Designing a minibinder against a DNA-deoxyinosine glycosylase

The starting design is a helical minibinder of 75 residues, set against the DNA-deoxyinosine glycosylase of an unclassified Hydrogenophaga. All structures and binding effects here come from computation, not from measurement.

Target sequence: MSRLLGLAPVLDAHTRVLVLGSFPGAASLRARQYYGHPQNHFWKILGALWQLPLPAMAYAERVAVLHERGLGVWDVYGACEREGSLDANIRNAEVNDFAWVQRSCPRLEAIAHNGGESFRHAKHTEQLGVPVYKLPSTSPANASWSFDRKFAAWSEVLMRHTGV

Starting binder: EELFLSKMNKESVYEADDILEEHGVLEDFKKFSDKHGEEFESEDEDDDDNPYIFFKILFRFLKESGLSGMIKLFQ

Folding the sequences together gives this model.
């Protein structure tokens, strides 16, 4: 059984909204890039919101845009274990410590959980003293939500806090 | 029906997308899912990335699109 480590947070002193997923998928871990699988809607949604070709941009440029726009990215689990390759379940997950985010992000206005698994841990992020939102998962597993429906929900929260 | 559901996880969703792309029907599935996906929405709002829901939509797509022969590729 191997111990999987998540990705380092993308955030800085200008971060106004911190987006939290649950834990990176296999493609994201292999690439060491947030939302690395092409079928994940995360970058497509932000690209549509900000009118930038984010899915086609190099990852480092995408990260630079996140910093510029005041959007942070992290996950609620920092480490977990997965048994085998076919029927992976998250086991022995360590929830990240969010207390330091307040000190690192003095301009933080909101936490947005990407999907229900992440949102199950909202009690930890609510302690940061900012609004906490649940957003529809950008994963292709969320097939009951169309792209347009996901975009509308994401746009509403992000425009409220990061502006146009 | 219930037999293949026992294999469902988030990684199998990505594998299913790859299979659909290899057979040239991924975009058709996406359009179907955009049109019909709300019919399968879970009552538990925290369950929005459930692989079970994804595969229910997928198999309905395959049956309604005359692609029932592909079902075995996802087992």
């Amino acid at each position: 059984m191997s111990r999987l480590l998540g990705l380092a947070p993308v955030l800085d002193a200008h971060t106004r909204v911190l987006v939290l997923g649950s834990f990176p998928g296999a493609a994201s871990l292999r690439a060491r890039q947030y939302y690395g699988h092409p079928q994940n809607h995360f970058w497509k949604i932000l690209g549509a919101l900000w009118q930038l070709p984010l899915p086609a941009m190099a990852y480092a440029e995408r990260v630079a845009v996140l910093h510029e726009r005041g959007l942070g990215v992290w996950d609620v689990y920092g480490a977990c274990e997965r048994e085998g390759s076919l029927d992976a379940n998250i086991r022995n997950a360590e929830v990240n410590d969010f207390a330091w985010v307040q000190r690192s992000c003095p301009r933080l206005e909101a936490i947005a959980h990407n999907g229900g698994e992440s949102f199950r841990h909202a009690k930890h992020t609510e302690q940061l003293g900012v609004p906490v939102y649940k957003l529809p998962s950008t994963s292709p597993a969320n097939a009951s939500w169309s792209f347009d429906r996901k975009f509308a929900a994401w746009s509403e929260v992000l425009m409220r806090h990061t502006g146009v | 029906e219930e037999l293949f559901l026992s294999k469902m996880n988030k990684e199998s969703v990505y594998e299913a997308d790859d299979i659909l792309e290899e057979h040239g029907v991924l975009e058709d599935f996406k359009k179907f899912s955009d049109k019909h996906g709300e019919e399968f929405e879970s009552e538990d709002e925290d369950d929005d990335d459930n692989p079970y829901i994804f595969f229910k939509i997928l198999f309905r797509f395959l049956k309604e699109s005359g692609l029932s022969g592909m079902i075995k590729l996802f087992q």

The binder's second helix lies against target Ala26, His37, Gln39, Pro140 and Ala141. Its third helix runs along target residues 143 to 146, and an acidic loop after it reaches target Gly116, Lys134, Ser137 and Arg149. From the fourth helix, Phe54 and Ile57 touch target Ala141 and Ala143, respectively.

Residues belong to the binder unless marked as the target's. Each mutant is made from, and compared with, the baseline, meaning the best design so far.

1. Q: May I ask whether N9S+E11D+S42P is bad news for binding? A: No, the prediction is neither good nor bad, and the baseline stays. Ser9 trades a hydrogen bond to the backbone of target Leu86 for contact with target Asp87. Asp11 keeps the bond to the backbone of target Ala26 but sits near the like charge of target Asp87. Pro42, in the acidic loop, only grazes target Ser144.

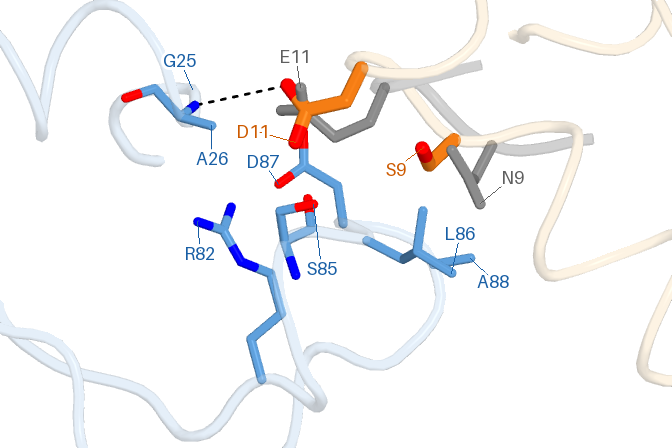
E11D and N9S near target Ala26, Leu86 and Asp87, with old side chains in gray, new ones in orange and target residues in blue. These views use one predicted model apiece and draw its polar contacts as dashes; a bond that most other predictions lack is treated as absent in the text.

2. Q: Is L26E+D48Q+I53N affinity-enhancing, affinity-reducing or affinity-neutral? A: Affinity-reducing, by prediction. The mutant has no reliable placement on the target, so its contacts cannot be read. It gives up Asp48, which hydrogen-bonds to the backbone of target Gly116 and Ser137, and makes two hydrophobic helix positions polar. Either change could matter.

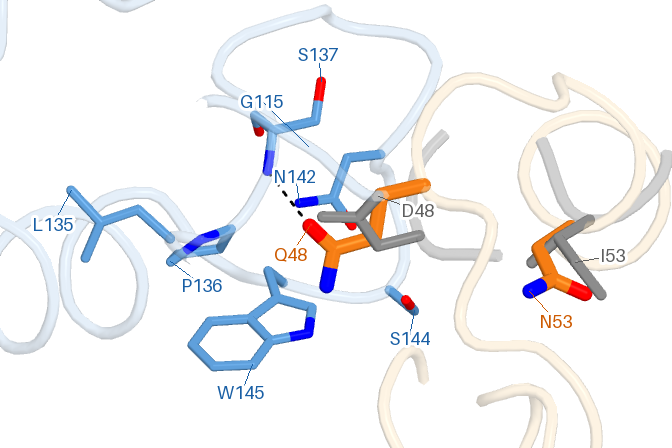
D48Q and I53N, with target Gly115, Ser137 and Ser144.

3. Q: In which direction does Y14W+E38L+E45N+I57A move binding? A: Steeply downward in the model. No convincing complex forms. In the baseline, Tyr14 rests against target His37 and Pro140, Glu38 pairs with target Arg149, Glu45 bonds through its backbone to target Lys134, and Ile57 covers target Ala143. With all of them changed, the cause cannot be singled out.

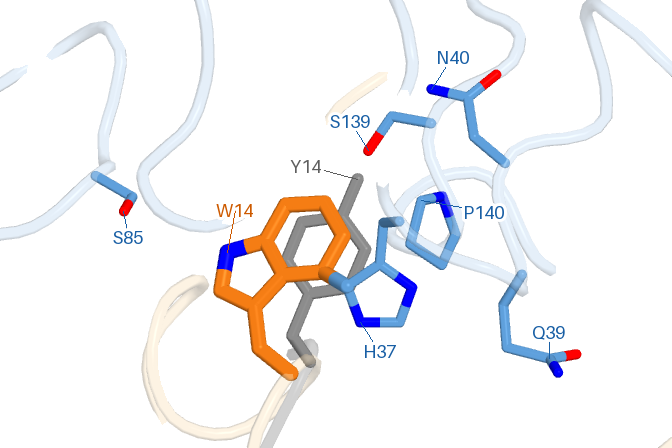
Y14W, with target His37, Asn40 and Pro140.

4. Q: Would E11I+F40N+F54I be a step backward? A: Yes, predicted binding worsens greatly. The binder's position becomes uncertain. Isoleucine cannot make a side-chain hydrogen bond to target Ala26 in place of Glu11. The mutant also removes the rings of Phe54, beside target Ala141, and Phe40, which hardly meets the target but may support the binder's fold.

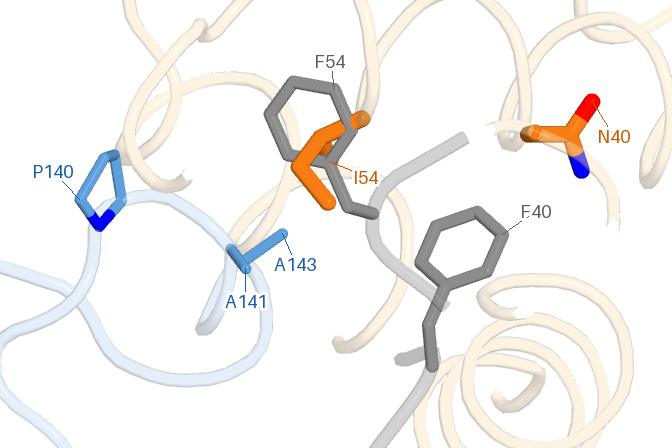
F54I and F40N, with target Pro140, Ala141 and Ala143.

5. Q: Is M8K+D17L+S42P bad news for binding? A: No, it is very good news in the model, and this mutant becomes the baseline. Asp17 touched only target Gln39, whereas Leu17 also reaches target Pro140, whose nonpolar ring suits leucine better than a charged group. Lys8, like the methionine before it, makes no lasting contact, and Pro42 already appeared in the neutral mutant 1. D17L is therefore the likeliest source of the gain, though it is not tested alone. The gain comes despite lost hydrogen bonds from Glu41 to target Trp145 and from Asp46 to target Arg120.

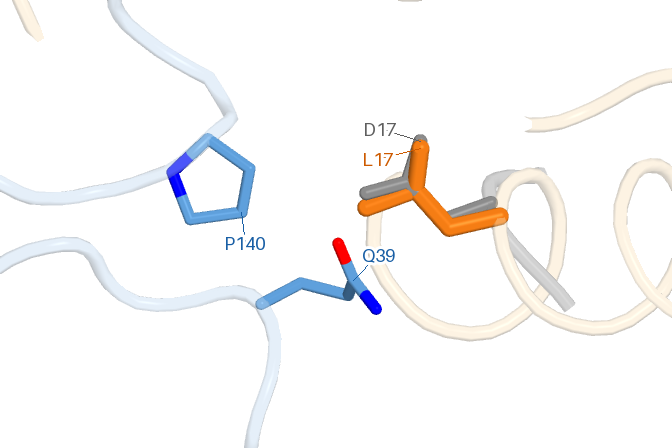
D17L, with target Gln39 and Pro140.

6. Q: How would you categorise the effect of D18S+D34Q+F40G on affinity? A: Strongly affinity-reducing, as computed. Gln34 still meets target Ser146, while Ser18 and Gly40 lose faint contacts with target His37 and Ser144. Elsewhere, the hydrogen bonds from Lys30 to target Gln39 and from Ser33 to target Ala143 disappear, as does the salt bridge from Glu41 to target Arg149. A flexible glycine may loosen the third helix, which carries or adjoins these residues.

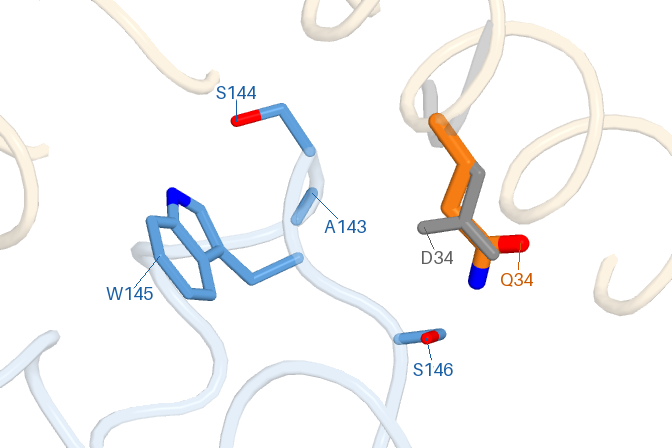
D34Q beside target Ser144, Trp145 and Ser146, with the old binder laid onto the new pose.

7. Q: Which way does binding go with E38V+E41L+D48F? A: Downward: it is predicted to deteriorate. Val38 lacks the backbone hydrogen bond to target Ser144, and Leu41 touches that serine instead of pairing with target Arg149. Phe48 leaves the backbone of target Gly116 and Ser137 for target Pro136 and Trp145. The new nonpolar contacts apparently do not repay the lost polar ones.

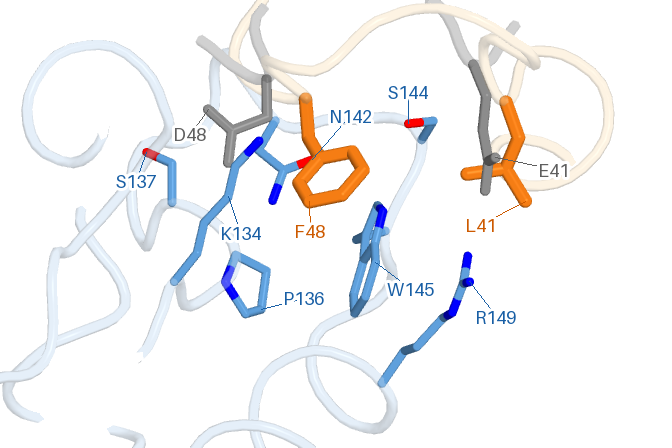
D48F and E41L, with target Pro136, Ser144, Trp145 and Arg149.

8. Q: Does E41K+D44E+D47S set the binder back? A: Yes, modelled binding worsens. Lys41 puts a positive charge near target Arg149, replacing a salt bridge with likely repulsion. Positions 44 and 47 have no lasting target contact before or after. Their loop neighbours suffer too: Asp46 loses the baseline's salt bridge to target Lys134, and Asp49 its hydrogen bond to target Ser139.

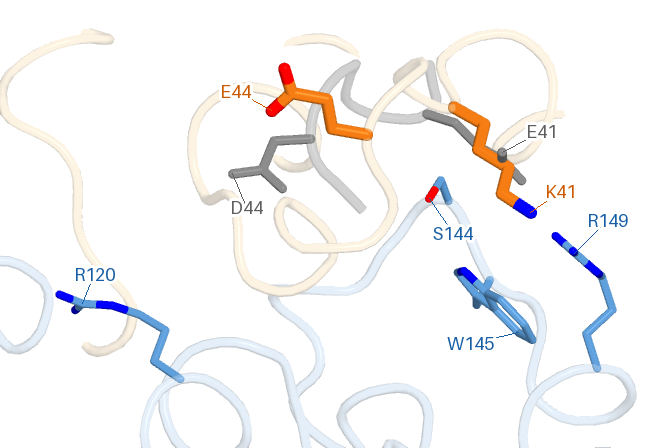
E41K and D44E, with target Arg120, Ser144 and Arg149.

9. Q: Is K10R+E11I+L26R+K30R unwelcome news for binding? A: Yes, the prediction is unfavorable. Arg26 gains a hydrogen bond to target Gln39, but Arg30 loses the one Lys30 made there. Ile11 lets go of target Ala26, and Arg10 loses light contacts with target Ser22 and Ala88. The new bond seems only to replace an old one, leaving the loss at position 11 uncompensated.

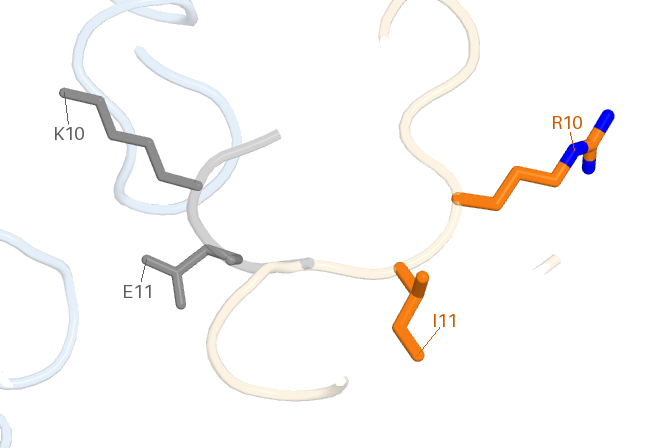
E11I and K10R, with the old binder laid onto the new pose and no target residue close enough to be drawn.

10. Q: Does N9D+L17I+S33N+D46N enhance affinity, reduce it or leave it alone? A: It is expected to reduce it. Ile17 keeps leucine's contacts, Asn33 still bonds to the backbone of target Ala143, and Asp9 moves from target Ala88 to target Leu86. Asn46 touches target Gly116 but offers target Lys134 a neutral hydrogen bond instead of a salt bridge. That lost charge pairing is a plausible cost, as is Phe54 parting from target Ala141.

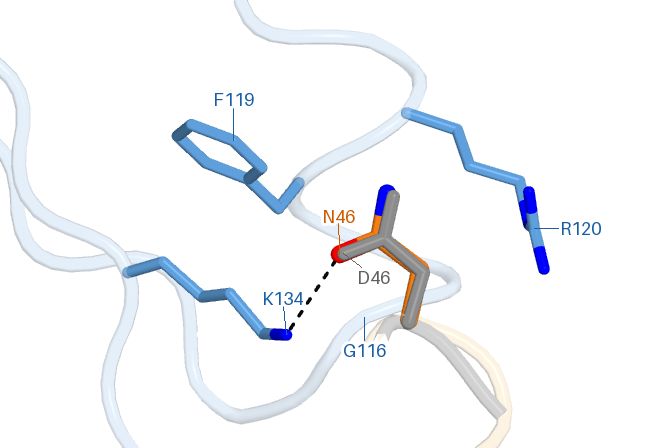
D46N, with target Gly116, Arg120 and Lys134.

11. Q: What is the direction of any change in binding for N9F+K30T+E41S+D48I? A: Downward, according to the model. The binder shifts on the target. Phe9 finds no partner, Thr30 no longer hydrogen-bonds to target Gln39, and Ser41 cannot form a salt bridge with target Arg149. Ile48 moves to target Asn142 and Trp145, abandoning the backbone bonds of Asp48. Losing several polar anchors together probably explains the drift.

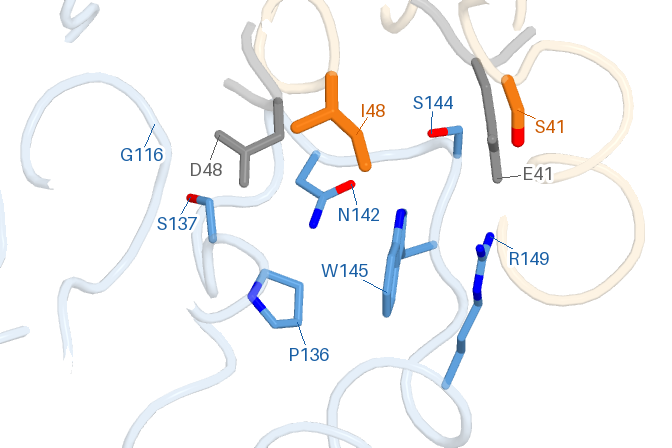
D48I and E41S, with target Ser137, Asn142, Trp145 and Arg149.

12. Q: Would V13A+L26F+K30R+D47S be a backward step? A: Yes, computed binding worsens. Phe26 leans on target Gln39 and Ser47 bonds to target Ser144, but the binder settles differently. The smaller Ala13 loses target Pro140 and only brushes target Ala141, while Arg30 again fails to bond to target Gln39. Leu17 loses that glutamine too, and Glu11 its bond to target Ala26, suggesting a poorer seat for the second helix.

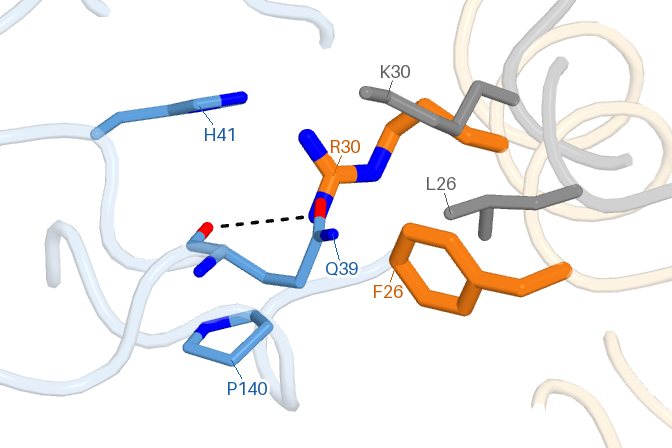
K30R and L26F, with target Gln39, His41 and Pro140.

13. Q: Does N9S+E11D+D34R+F54Y spell bad news for binding? A: Yes, very bad news by prediction. No dependable binding arrangement emerges. N9S and E11D were tolerated in mutant 1, though on an earlier baseline, so suspicion falls more on the others. Arg34 brings bulk and a reversed charge beside target Ser146, and Tyr54 adds a hydroxyl to a ring that lay against target Ala141 and Ala143.

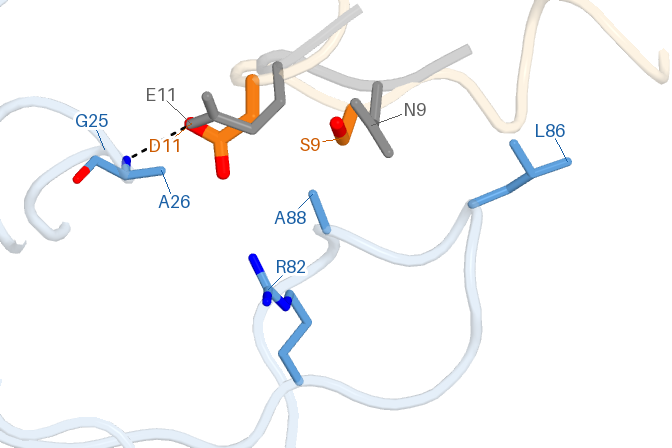
E11D and N9S, with target Ala26, Leu86 and Ala88.

14. Q: In terms of affinity, which category fits L17F+D46N+D47E+I53V? A: Affinity-reducing, in the model. Phe17 retains target Gln39 and Pro140, while Glu47 and Val53 just skim target Arg120 and Ser144, respectively. Asn46 again turns the salt bridge with target Lys134 into a hydrogen bond, and Glu11 loses its bond to target Ala26. The echo of mutant 10 hints that charge matters at position 46, although both mutants also replace Leu17.

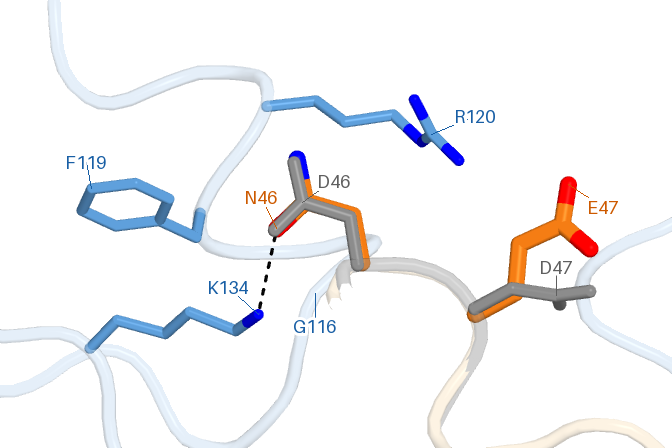
D46N and D47E, with target Gly116, Arg120 and Lys134.

15. Q: Where does N9M+V13A+E45A+I57V take binding? A: Downward, as predicted. Ala45 keeps the backbone hydrogen bond to target Lys134, and Val57 still covers target Ala143. Met9, however, loses contact with target Ala88, and Ala13 keeps target Ala141 but no longer reaches target Pro140. As in mutant 12, alanine looks too small to fill valine's place.

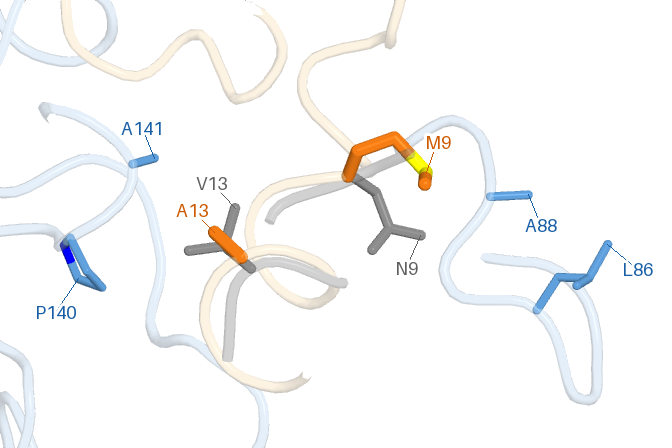
V13A and N9M, with target Ala88, Pro140 and Ala141.

16. Q: Is E11Y+F40P+D48E a step backward? A: Yes, a large one for predicted binding. Tyr11 loses target Ala26. Glu48 keeps the negative charge and touches target Ser137, yet makes none of aspartate's backbone bonds, suggesting that length matters here. Pro40 loses touch with the target and may distort the third helix, which would fit the nearby loss of the pairing between Glu41 and target Arg149.

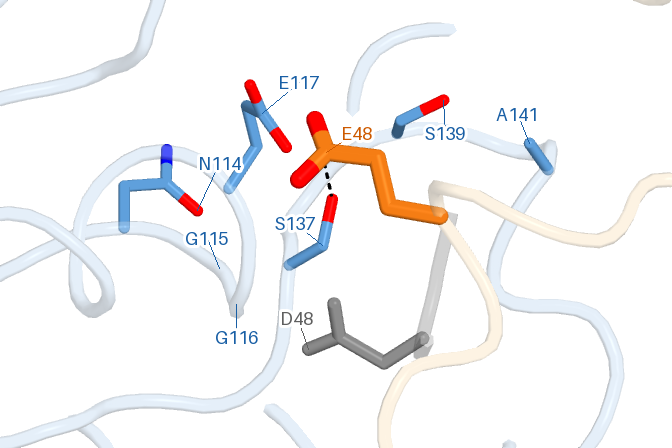
D48E, with target Gly115, Gly116 and Ser137.

17. Q: May I ask whether L26S+K30L+G37S+D48A bodes ill for binding? A: Yes, the computed drop is large. Ser26 loses its light touch on target Gln39, and the side chain of Leu30 cannot hydrogen-bond to it. Ala48 has no carboxylate for the backbone of target Gly116 and Ser137. Ser37 presses closer to target Ser144 than glycine did and may push the helix away, since Ser33 loses its bond to target Ala143 and Asp34 its contact with target Ser146.

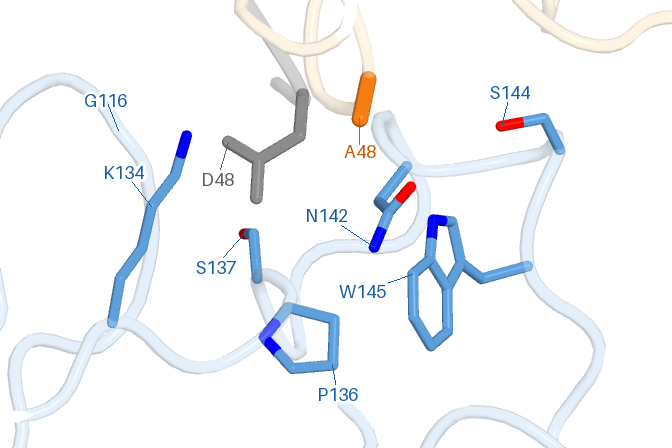
D48A, with target Gly116, Ser137, Asn142 and Ser144.

18. Q: Is N9S+E38K+E45P+I57V affinity-enhancing, affinity-reducing or affinity-neutral? A: Affinity-enhancing, by prediction, and it becomes the baseline. Ser9 moves from target Ala88 to target Asp87. Lys38 and Pro45 preserve the backbone bonds to target Ser144 and Lys134, respectively, and Val57 stays on target Ala143. Tyr14 gains a hydrogen bond to target Asn40, but it does so in several poorer mutants too. Proline may stiffen the loop, though the contacts do not clearly explain the gain.

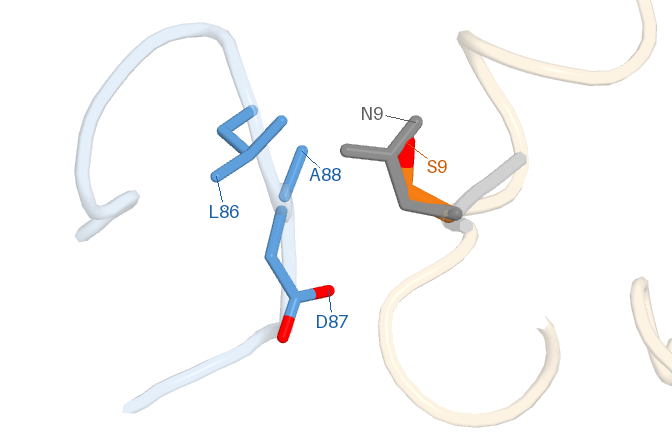
N9S, with target Leu86, Asp87 and Ala88.

The best design overall is mutant 18, carrying M8K+N9S+D17L+E38K+S42P+E45P+I57V. Its interface is modelled with confidence, and it is predicted to bind far better than the starting design.

Final binder: EELFLSKKSKESVYEALDILEEHGVLEDFKKFSDKHGKEFEPEDPDDDDNPYIFFKVLFRFLKESGLSGMIKLFQ

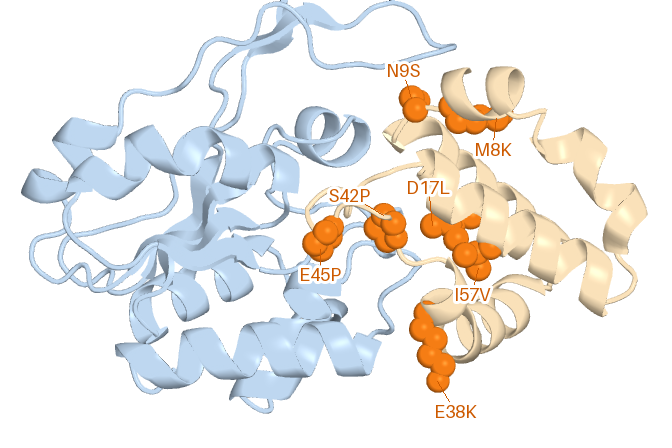
The whole final complex, with the target in pale blue, the binder in pale orange and the side chains that differ from the start as orange spheres.

What does this target want from a binder? Every mutant combines mutations, so the lessons for single positions are inferences. The predictions favor nonpolar cover around target Pro140, Ala141 and Ala143, supplied by Val13, Tyr14, Leu17, Phe54 and valine or isoleucine at 57. Around that patch they favor hydrogen bonds from Glu11 to target Ala26, Lys30 to target Gln39 and Ser33 to target Ala143.

In the loop, they favor Glu41 facing target Arg149, Asp46 facing target Lys134, and Asp49 bonded to target Ser139. Aspartate looks especially well suited to position 48, where it bonds to the backbone of target Gly116 and Ser137 and, in the final design, also pairs with target Lys134. Positions 38 and 45 bond through their backbones and accept lysine and proline, respectively.

The predictions argue against replacing Asp48 or Lys30, removing the negative charge at 41 or 46, shrinking Val13, or putting a hydrophobic residue at 11. They also favor keeping Phe40: it hardly touches the target, yet every mutant that replaces it is predicted to bind far worse.